The target is carbon monoxide dehydrogenase from Chloroflexota, possibly a single domain of it.

Target sequence: MILKDSFTVDAPLEDVWAFLQDIPRLSACIPGIEEVEEIEPDVYRGVMKVKVGPLSAKFSGQVKVLERVAPERLVALVEGEDHSSASSAKATFKGVLTREKNGTRLEYETDVSMRGRLAQFGFAVIRGTAKKMTGIFAKNMQEALKS

Starting minibinder sequence: SDEEEEREALEELKQLARQALAKAKQLGDSKIAALVERAIAMLNKIKAPELSNDALATIQYVARQVVNGAITYEEALKTLRGIDDPFVKELLAQ

Predicted starting complex, target first:
């Protein structure tokens, strides 16, 4: 399924791009992210808690950066699994930064597939969950870039 | 469009709830059957934007567990109480 979202941050494009490369600061803004570690250049391992309705999952997985065009575009492959819910997810993330009059627009598209108990939820539920997470991330990133 | 998607999700939930009602009646679970009947009546009175994502996800989950014969009345109530949502609060207040 294809998830799309966007938001604007009140900061110059170069500052937004630099922020997104600072994995410790970035990770602190993502809801549910726990352990994050770079294991090779452009390869990260991490843990993320997600709640969809009454189901909670703790995904352990990896992110591999497939393409980086500084300061504006990134493509990453995301994979994770949670044994307790017998769920797995795989996603291709594509993000683009664009200058605006009063800030930077971040647009992204995520092509996600899921298996296991989380696969029972329809597109509307998953998109609504993703939109909530984007809203929190956008708020946290704006606060972190404040100065 | 987002509006059409939300409308389709509400109609799909109503269909699932009707299947859950039929299953609850088949199993003779009068408490679950009554709960599901109230949910259907309430779902028929709302428009898609009035149902939060948490409510949609949680009601869908419980209804699916009822269809599968995999949830008791007490478990259904506990699951529904796990979210802070006006629609669910009204459902449980009856």
């Amino acid at each position: 399924m294809i998830l799309k979202d966007s938001f604007t941050v009140d900061a110059p494009l170069e500052d937004v791009w630099a922020f997104l490369q600072d994995i410790p600061r970035l990770s602190a803004c993502i809801p549910g992210i726990e352990e994050v570690e770079e294991i090779e250049p452009d390869v990260y391992r991490g843990v993320m808690k997600v709640k969809v309705g009454p189901l909670s999952a703790k995904f352990s997985g990896q992110v591999k950066v497939l393409e980086r065009v500084a300061p504006e575009r990134l493509v990453a492959l995301v994979e994770g699994e949670d044994h307790s819910s017998a769920s797995s997810a795989k996603a291709t993330f594509k993000g683009v930064l664009t200058r605006e009059k009063n800030g930077t627009r971040l647009e992204y598209e995520t092509d996600v597939s899921m298996r296991g108990r989380l696969a029972q939820f329809g597109f509307a539920v998953i998109r609504g969950t993703a939109k909530k997470m984007t809203g929190i991330f956008a708020k946290n990133m704006q606060e972190a870039l404040k100065s | 469009s987002d509006e059409e998607e939300e409308r389709e999700a509400l109609e799909e939930l109503k269909q699932l709830a009707r299947q859950a009602l039929a299953k609850a009646k088949q199993l003779g679970d009068s408490k679950i059957a009554a709960l599901v009947e109230r949910a259907i009546a309430m779902l028929n009175k709302i428009k898609a934007p009035e149902l939060s994502n948490d409510a949609l996800a949680t009601i869908q989950y419980v209804a699916r567990q009822v269809v599968n014969g995999a949830i008791t009345y007490e478990e259904a109530l506990k699951t529904l109480r796990g979210i802070d949502d006006p629609f669910v609060k009204e459902l449980l207040a009856q």

All structures and binding effects below are predictions, drawn from assessing modelled interfaces rather than from measurement.

## Glutamine at position 5

The starting design is the first incumbent, the design against which a mutant is judged. This mutant has glutamine in place of Glu5, a residue of the binder's first helix that rests against target Phe123 and forms a salt bridge with Arg127. Compared with the incumbent, it produces equivalent predicted binding. Gln5 keeps the Phe123 contact but loses the salt bridge, which therefore seems dispensable here. Glu5 stays.

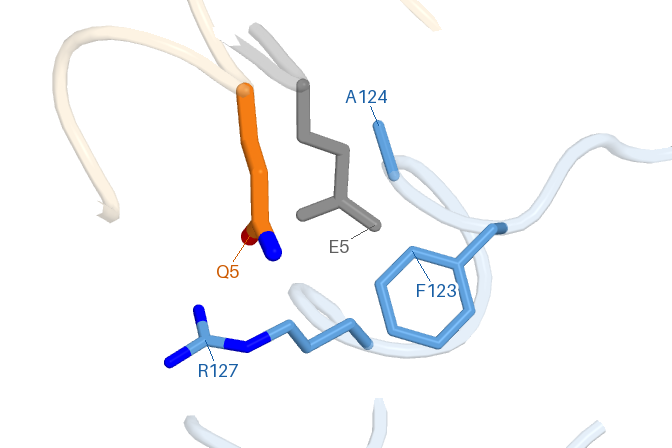
Glutamine in place of Glu5 near Phe123, Ala124 and Arg127, with the old side chain gray, the new one orange and target residues blue. Throughout, dashed lines are the polar contacts of just the one model drawn; only those that persist from model to model count as bonds in the text.

## Leucine at position 57

Leucine is tried in place of Ala57, which sits in the binder's third helix against target Phe121 and Val125. The mutant shows greatly reduced predicted binding and is discarded. No reliable bound arrangement emerges, so its contacts cannot be described. The surfaces probably meet too closely here to admit three more carbons.

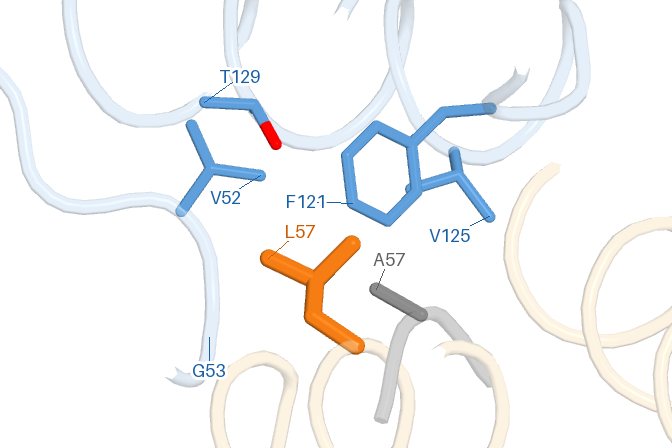
Leucine in place of Ala57, with target Val52, Gly53, Phe121, Val125 and Thr129.

## Isoleucine at position 57

Isoleucine in place of Ala57 alters the same contact with target Phe121 and Val125. It is expected to lower affinity sharply, and alanine remains. Again the binder cannot be placed with confidence. Isoleucine and leucine branch differently but have similar volumes, which suggests that size is the obstacle.

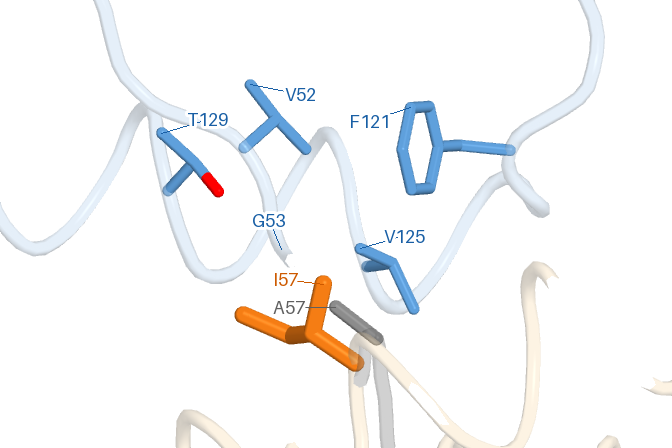
Isoleucine in place of Ala57, with target Val52, Gly53, Phe121, Val125 and Thr129.

## Valine at position 5

Valine in place of Glu5 puts a small hydrophobic group where glutamate touches target Phe123 and pairs with Arg127. The predicted verdict is neutral for binding. Val5 lies against Phe123, Ala124 and Arg127, while a separate salt bridge, from binder Asp54 to target Lys132, disappears. The added packing may offset the lost charge pairs. The incumbent is unchanged.

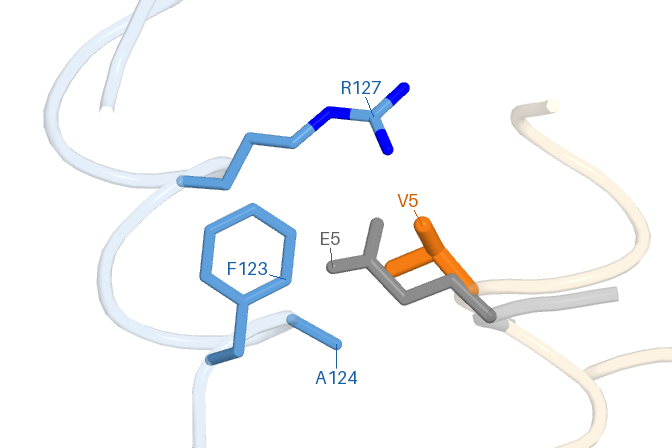
Valine in place of Glu5, with target Phe123, Ala124 and Arg127.

## Tyrosine at position 60

This mutant carries tyrosine in place of Gln60, a third-helix residue that only grazes target Gln120, Phe121, Gly122 and Val125. The mutation amounts to a predicted upgrade to binding, and the mutant becomes the incumbent. Tyr60 lies against Phe121, Gly122 and Val125 and hydrogen-bonds to the Gly122 backbone. Its ring plausibly covers a hydrophobic patch that glutamine leaves underused, helped by glycine's lack of a side chain.

Other contacts shift too. Binder Asp2 switches its salt bridge from target Arg127 to Lys131. Binder Glu5 leaves Phe123 to lean on Arg127, hydrogen-bonding to it through its own backbone, and binder Asn53 loses a hydrogen bond to the target's Val125 backbone.

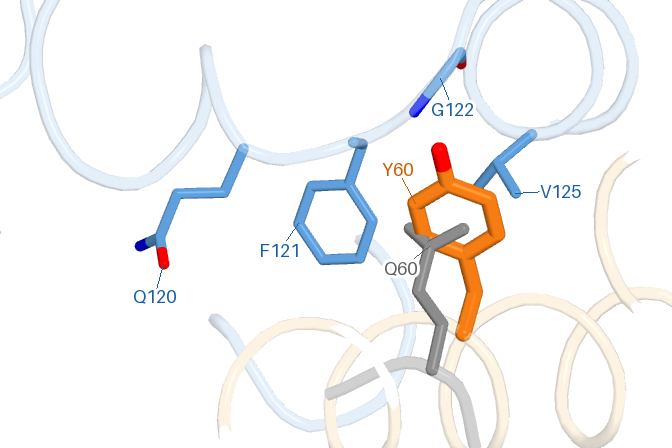
Tyrosine in place of Gln60, with target Gln120, Phe121, Gly122 and Val125.

## Tyrosine at position 56

One helical turn away, tyrosine is introduced in place of Leu56, which contacts target Val125. Relative to the incumbent, this produces looser predicted binding, so leucine is kept. Tyr56 reaches both Ala124 and Val125, and binder Ala57 gains contact with Val125. However, the binder's first helix loses three polar links: the Glu5 backbone bond and Glu8 salt bridge to target Arg127, and the Glu12 hydrogen bond to the target's Ala124 backbone. The larger ring may gain local contact by nudging that helix out of position.

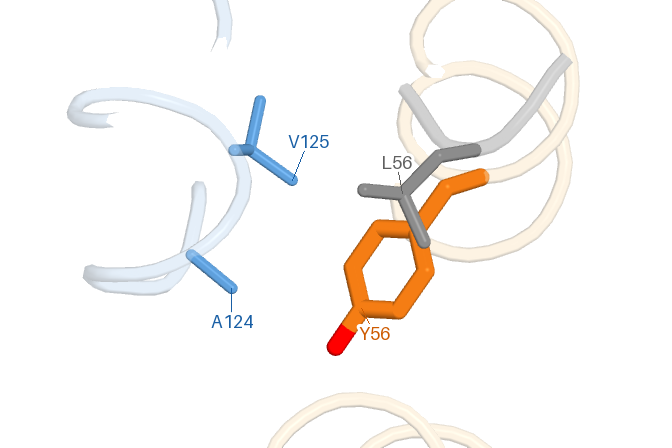
Tyrosine in place of Leu56, with target Ala124 and Val125.

## Phenylalanine at position 8

Phenylalanine in place of Glu8 replaces a first-helix residue that forms a salt bridge with target Arg127. The mutant shows reduced binding in the model and is set aside. Phe8 merely brushes Phe123 and Ala124, and binder Glu12 no longer rests on Ala124. A charge pair appears to have been traded for a ring with little surface to bury.

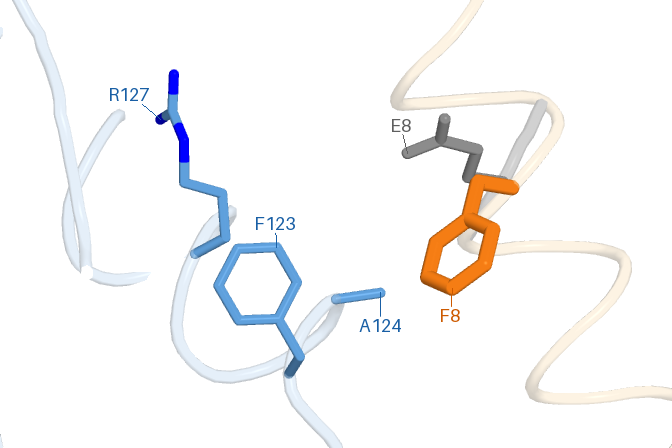
Phenylalanine in place of Glu8, with target Phe123, Ala124 and Arg127.

## Glutamine at position 53

Glutamine in place of Asn53 lengthens a third-helix side chain whose only contact in the incumbent is target Gly128. It is expected to raise affinity, and the new incumbent carries both Gln53 and Tyr60. Gln53 touches Gly128 and Thr129 and hydrogen-bonds to Thr129 and the Val125 backbone, while binder Ala9 gains contact with target Ala124. Asparagine makes both hydrogen bonds in the starting design, so the extra methylene probably lets the amide reach those partners again in the shifted interface.

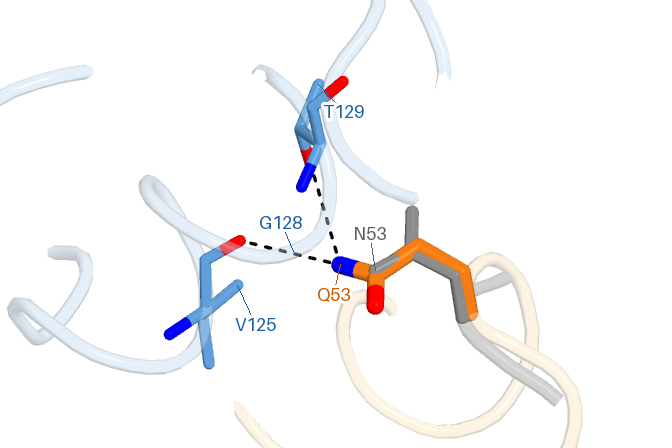
Glutamine in place of Asn53, with target Val125, Gly128 and Thr129.

## Isoleucine at position 57, with Gln53 and Tyr60

Isoleucine in place of Ala57 is now tested in the current incumbent, where the alanine touches target Val52. The prediction is strongly destabilizing for binding, and alanine stays. Ile57 contacts Val52, Gly53 and Phe121 of the target, but binder Tyr60 loses its packing against Gly122, and binder Glu5 loses its backbone bond and salt bridge to Arg127. As before, the likely cause is bulk that keeps the surrounding surfaces from closing.

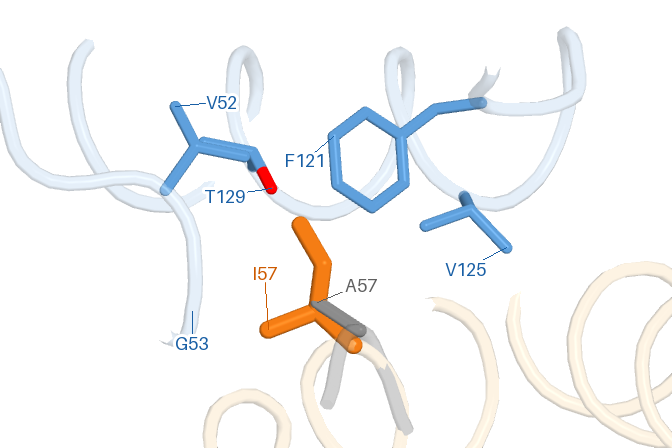
Isoleucine in place of Ala57, with target Val52, Gly53, Phe121, Val125 and Thr129.

## Aspartate at position 53

Aspartate in place of Gln53 replaces the amide that touches target Gly128 and bonds to Thr129 and the Val125 backbone. This counts as a predicted downgrade to binding, so Gln53 is retained. Asp53 holds no persistent target contact, binder Asp2 stops packing against target Lys131, and binder Ala9 parts from Ala124. Aspartate is shorter and cannot donate a hydrogen bond to a backbone carbonyl, either of which could explain the loss.

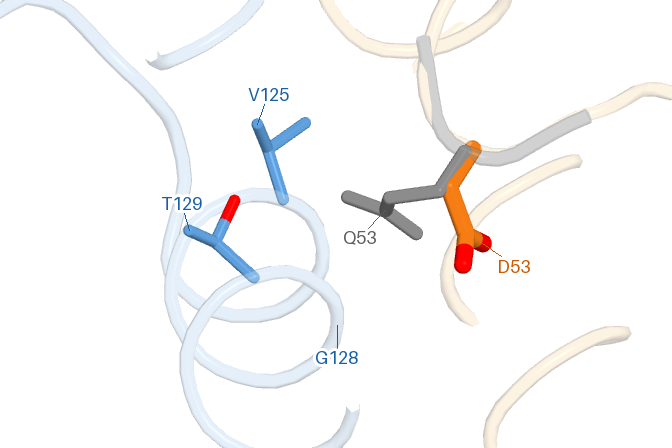
Aspartate in place of Gln53, with target Val125, Gly128 and Thr129.

## Tyrosine at position 5

The next mutant has tyrosine in place of Glu5, which now forms salt bridges with target Arg127 and Lys131, besides its packing and backbone bond with Arg127. Against the incumbent, it produces looser modelled binding and is dropped. Tyr5 keeps only the packing, and binder Ala9 loses contact with target Ala124. Since glutamine and valine are tolerated in the starting design, charge alone is an incomplete explanation. The ring may be too large, or glutamate may matter more in the rearranged interface.

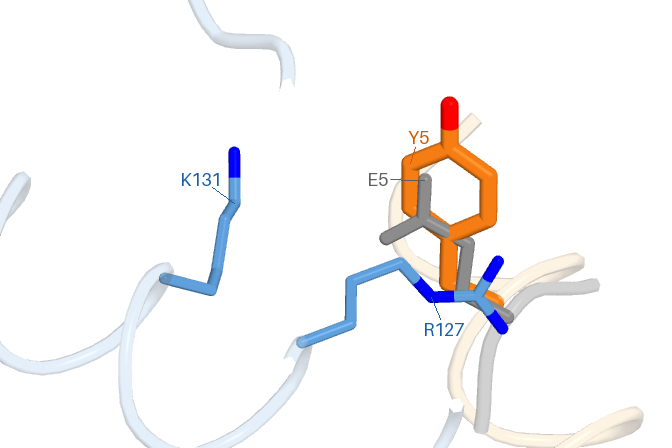
Tyrosine in place of Glu5, with target Arg127 and Lys131.

## Lysine at position 64

Lysine is tried in place of Arg64, a third-helix residue that lies against target Gln120 and hydrogen-bonds to its backbone. The mutant shows essentially unchanged predicted binding. Lys64 hardly reaches Gln120, suggesting that the arginine's contact contributes little. The incumbent keeps Arg64.

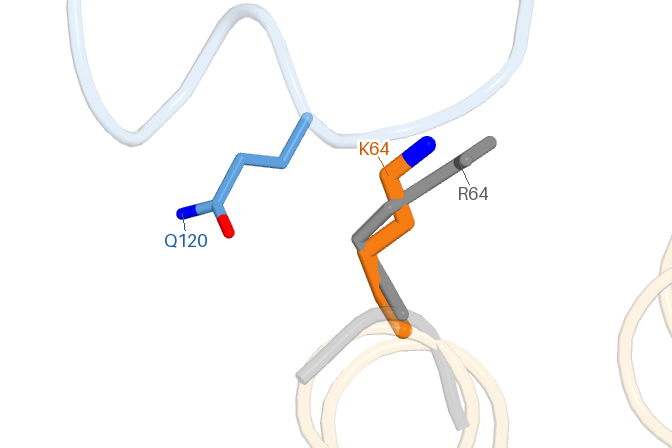
Lysine in place of Arg64, with target Gln120.

## Aspartate at position 58

Aspartate in place of Thr58 changes a third-helix residue resting on target Pro54. It is expected to lower affinity and is not adopted. Asp58 touches the target's Gly53 and Pro54, but binder Leu56 loses contact with Val125, as does binder Ala57 with Val52. A carboxylate probably suits this nonpolar loop poorly, being costly to strip of water without a partner.

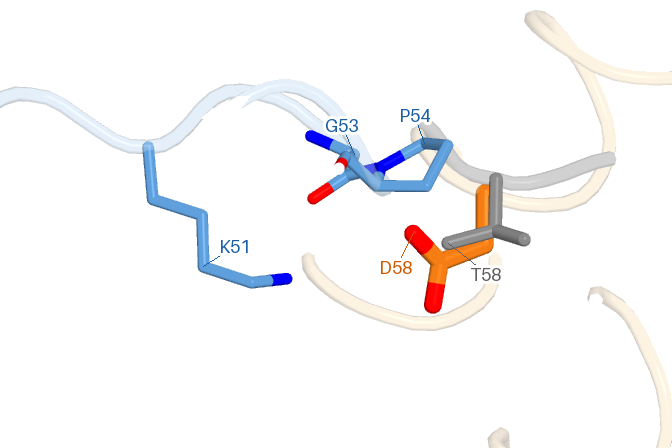
Aspartate in place of Thr58, with target Lys51, Gly53 and Pro54.

## Asparagine at position 2

Asparagine in place of Asp2 neutralizes a residue at the start of the first helix that contacts target Lys131 and forms a salt bridge with it. The computed effect is neutral for binding. Asn2 only skims Lys131, and binder Glu5 loses its salt bridge with Arg127. These charge pairs may be worth little because water competes for them. Asp2 remains.

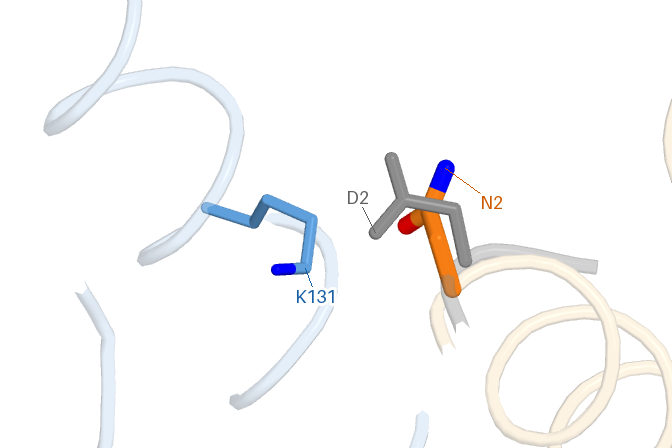
Asparagine in place of Asp2, with target Lys131.

## Isoleucine at position 66

Isoleucine in place of Val66 enlarges a third-helix residue that has no lasting contact with the target. It amounts to a neutral mutation for predicted binding. Ile66 likewise stays clear of the target, presumably explaining the lack of effect. Valine is kept.

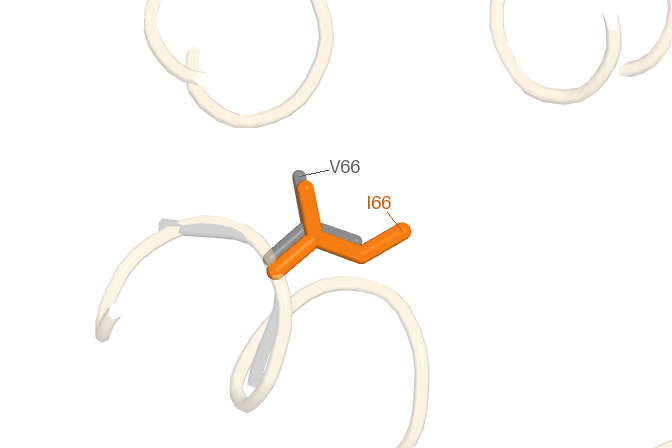
Isoleucine in place of Val66, with no target residue near enough to be drawn.

## Isoleucine at position 79

Isoleucine is placed in the binder's fourth helix in place of Thr79, which touches target Pro54. Compared with the incumbent, it produces equivalent predicted binding. Ile79 makes the same contact, so either branched side chain seems adequate, and the incumbent stands.

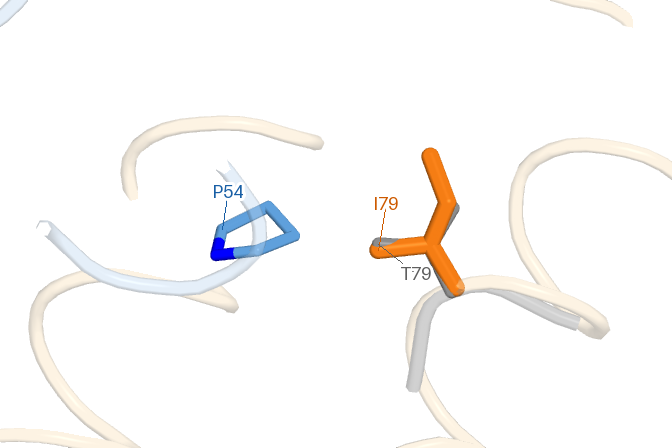
Isoleucine in place of Thr79, with target Pro54.

## The resulting design

The best design carries tyrosine in place of Gln60 and glutamine in place of Asn53. It is predicted to bind far better than the starting design, with a confidently modelled interface.

Final sequence: SDEEEEREALEELKQLARQALAKAKQLGDSKIAALVERAIAMLNKIKAPELSQDALATIYYVARQVVNGAITYEEALKTLRGIDDPFVKELLAQ

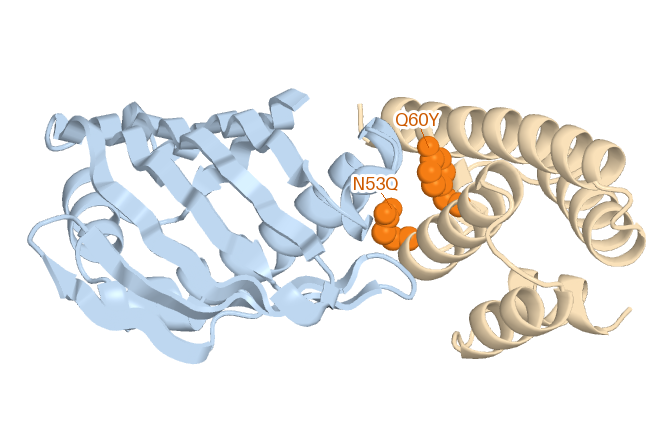
The final complex, with the target pale blue, the binder pale orange and the side chains that differ from the start as orange spheres.

The predictions favor a binder whose third helix fits closely against the target's stretch from Phe121 to Thr129. Binder position 60 benefits from tyrosine, covering Phe121, Gly122 and Val125 and bonding to the Gly122 backbone. Position 53 is best served by a neutral amide long enough to reach Thr129 and the Val125 backbone. Between them, the models prefer a small alanine at 57 and leucine at 56. Binder Tyr61, never mutated here, also contacts target Pro54, Leu55, Phe121 and Arg117.

On the first helix, glutamates at 5 and 8 complement the target's Arg127, with Glu5 also reaching Lys131, although not every salt bridge appears necessary. Positions 2, 64, 66 and 79 tolerate the modest changes tried. The predictions argue against aromatic rings at 5, 8 and 56, aspartate at 53 or 58, and above all a bulky side chain at 57.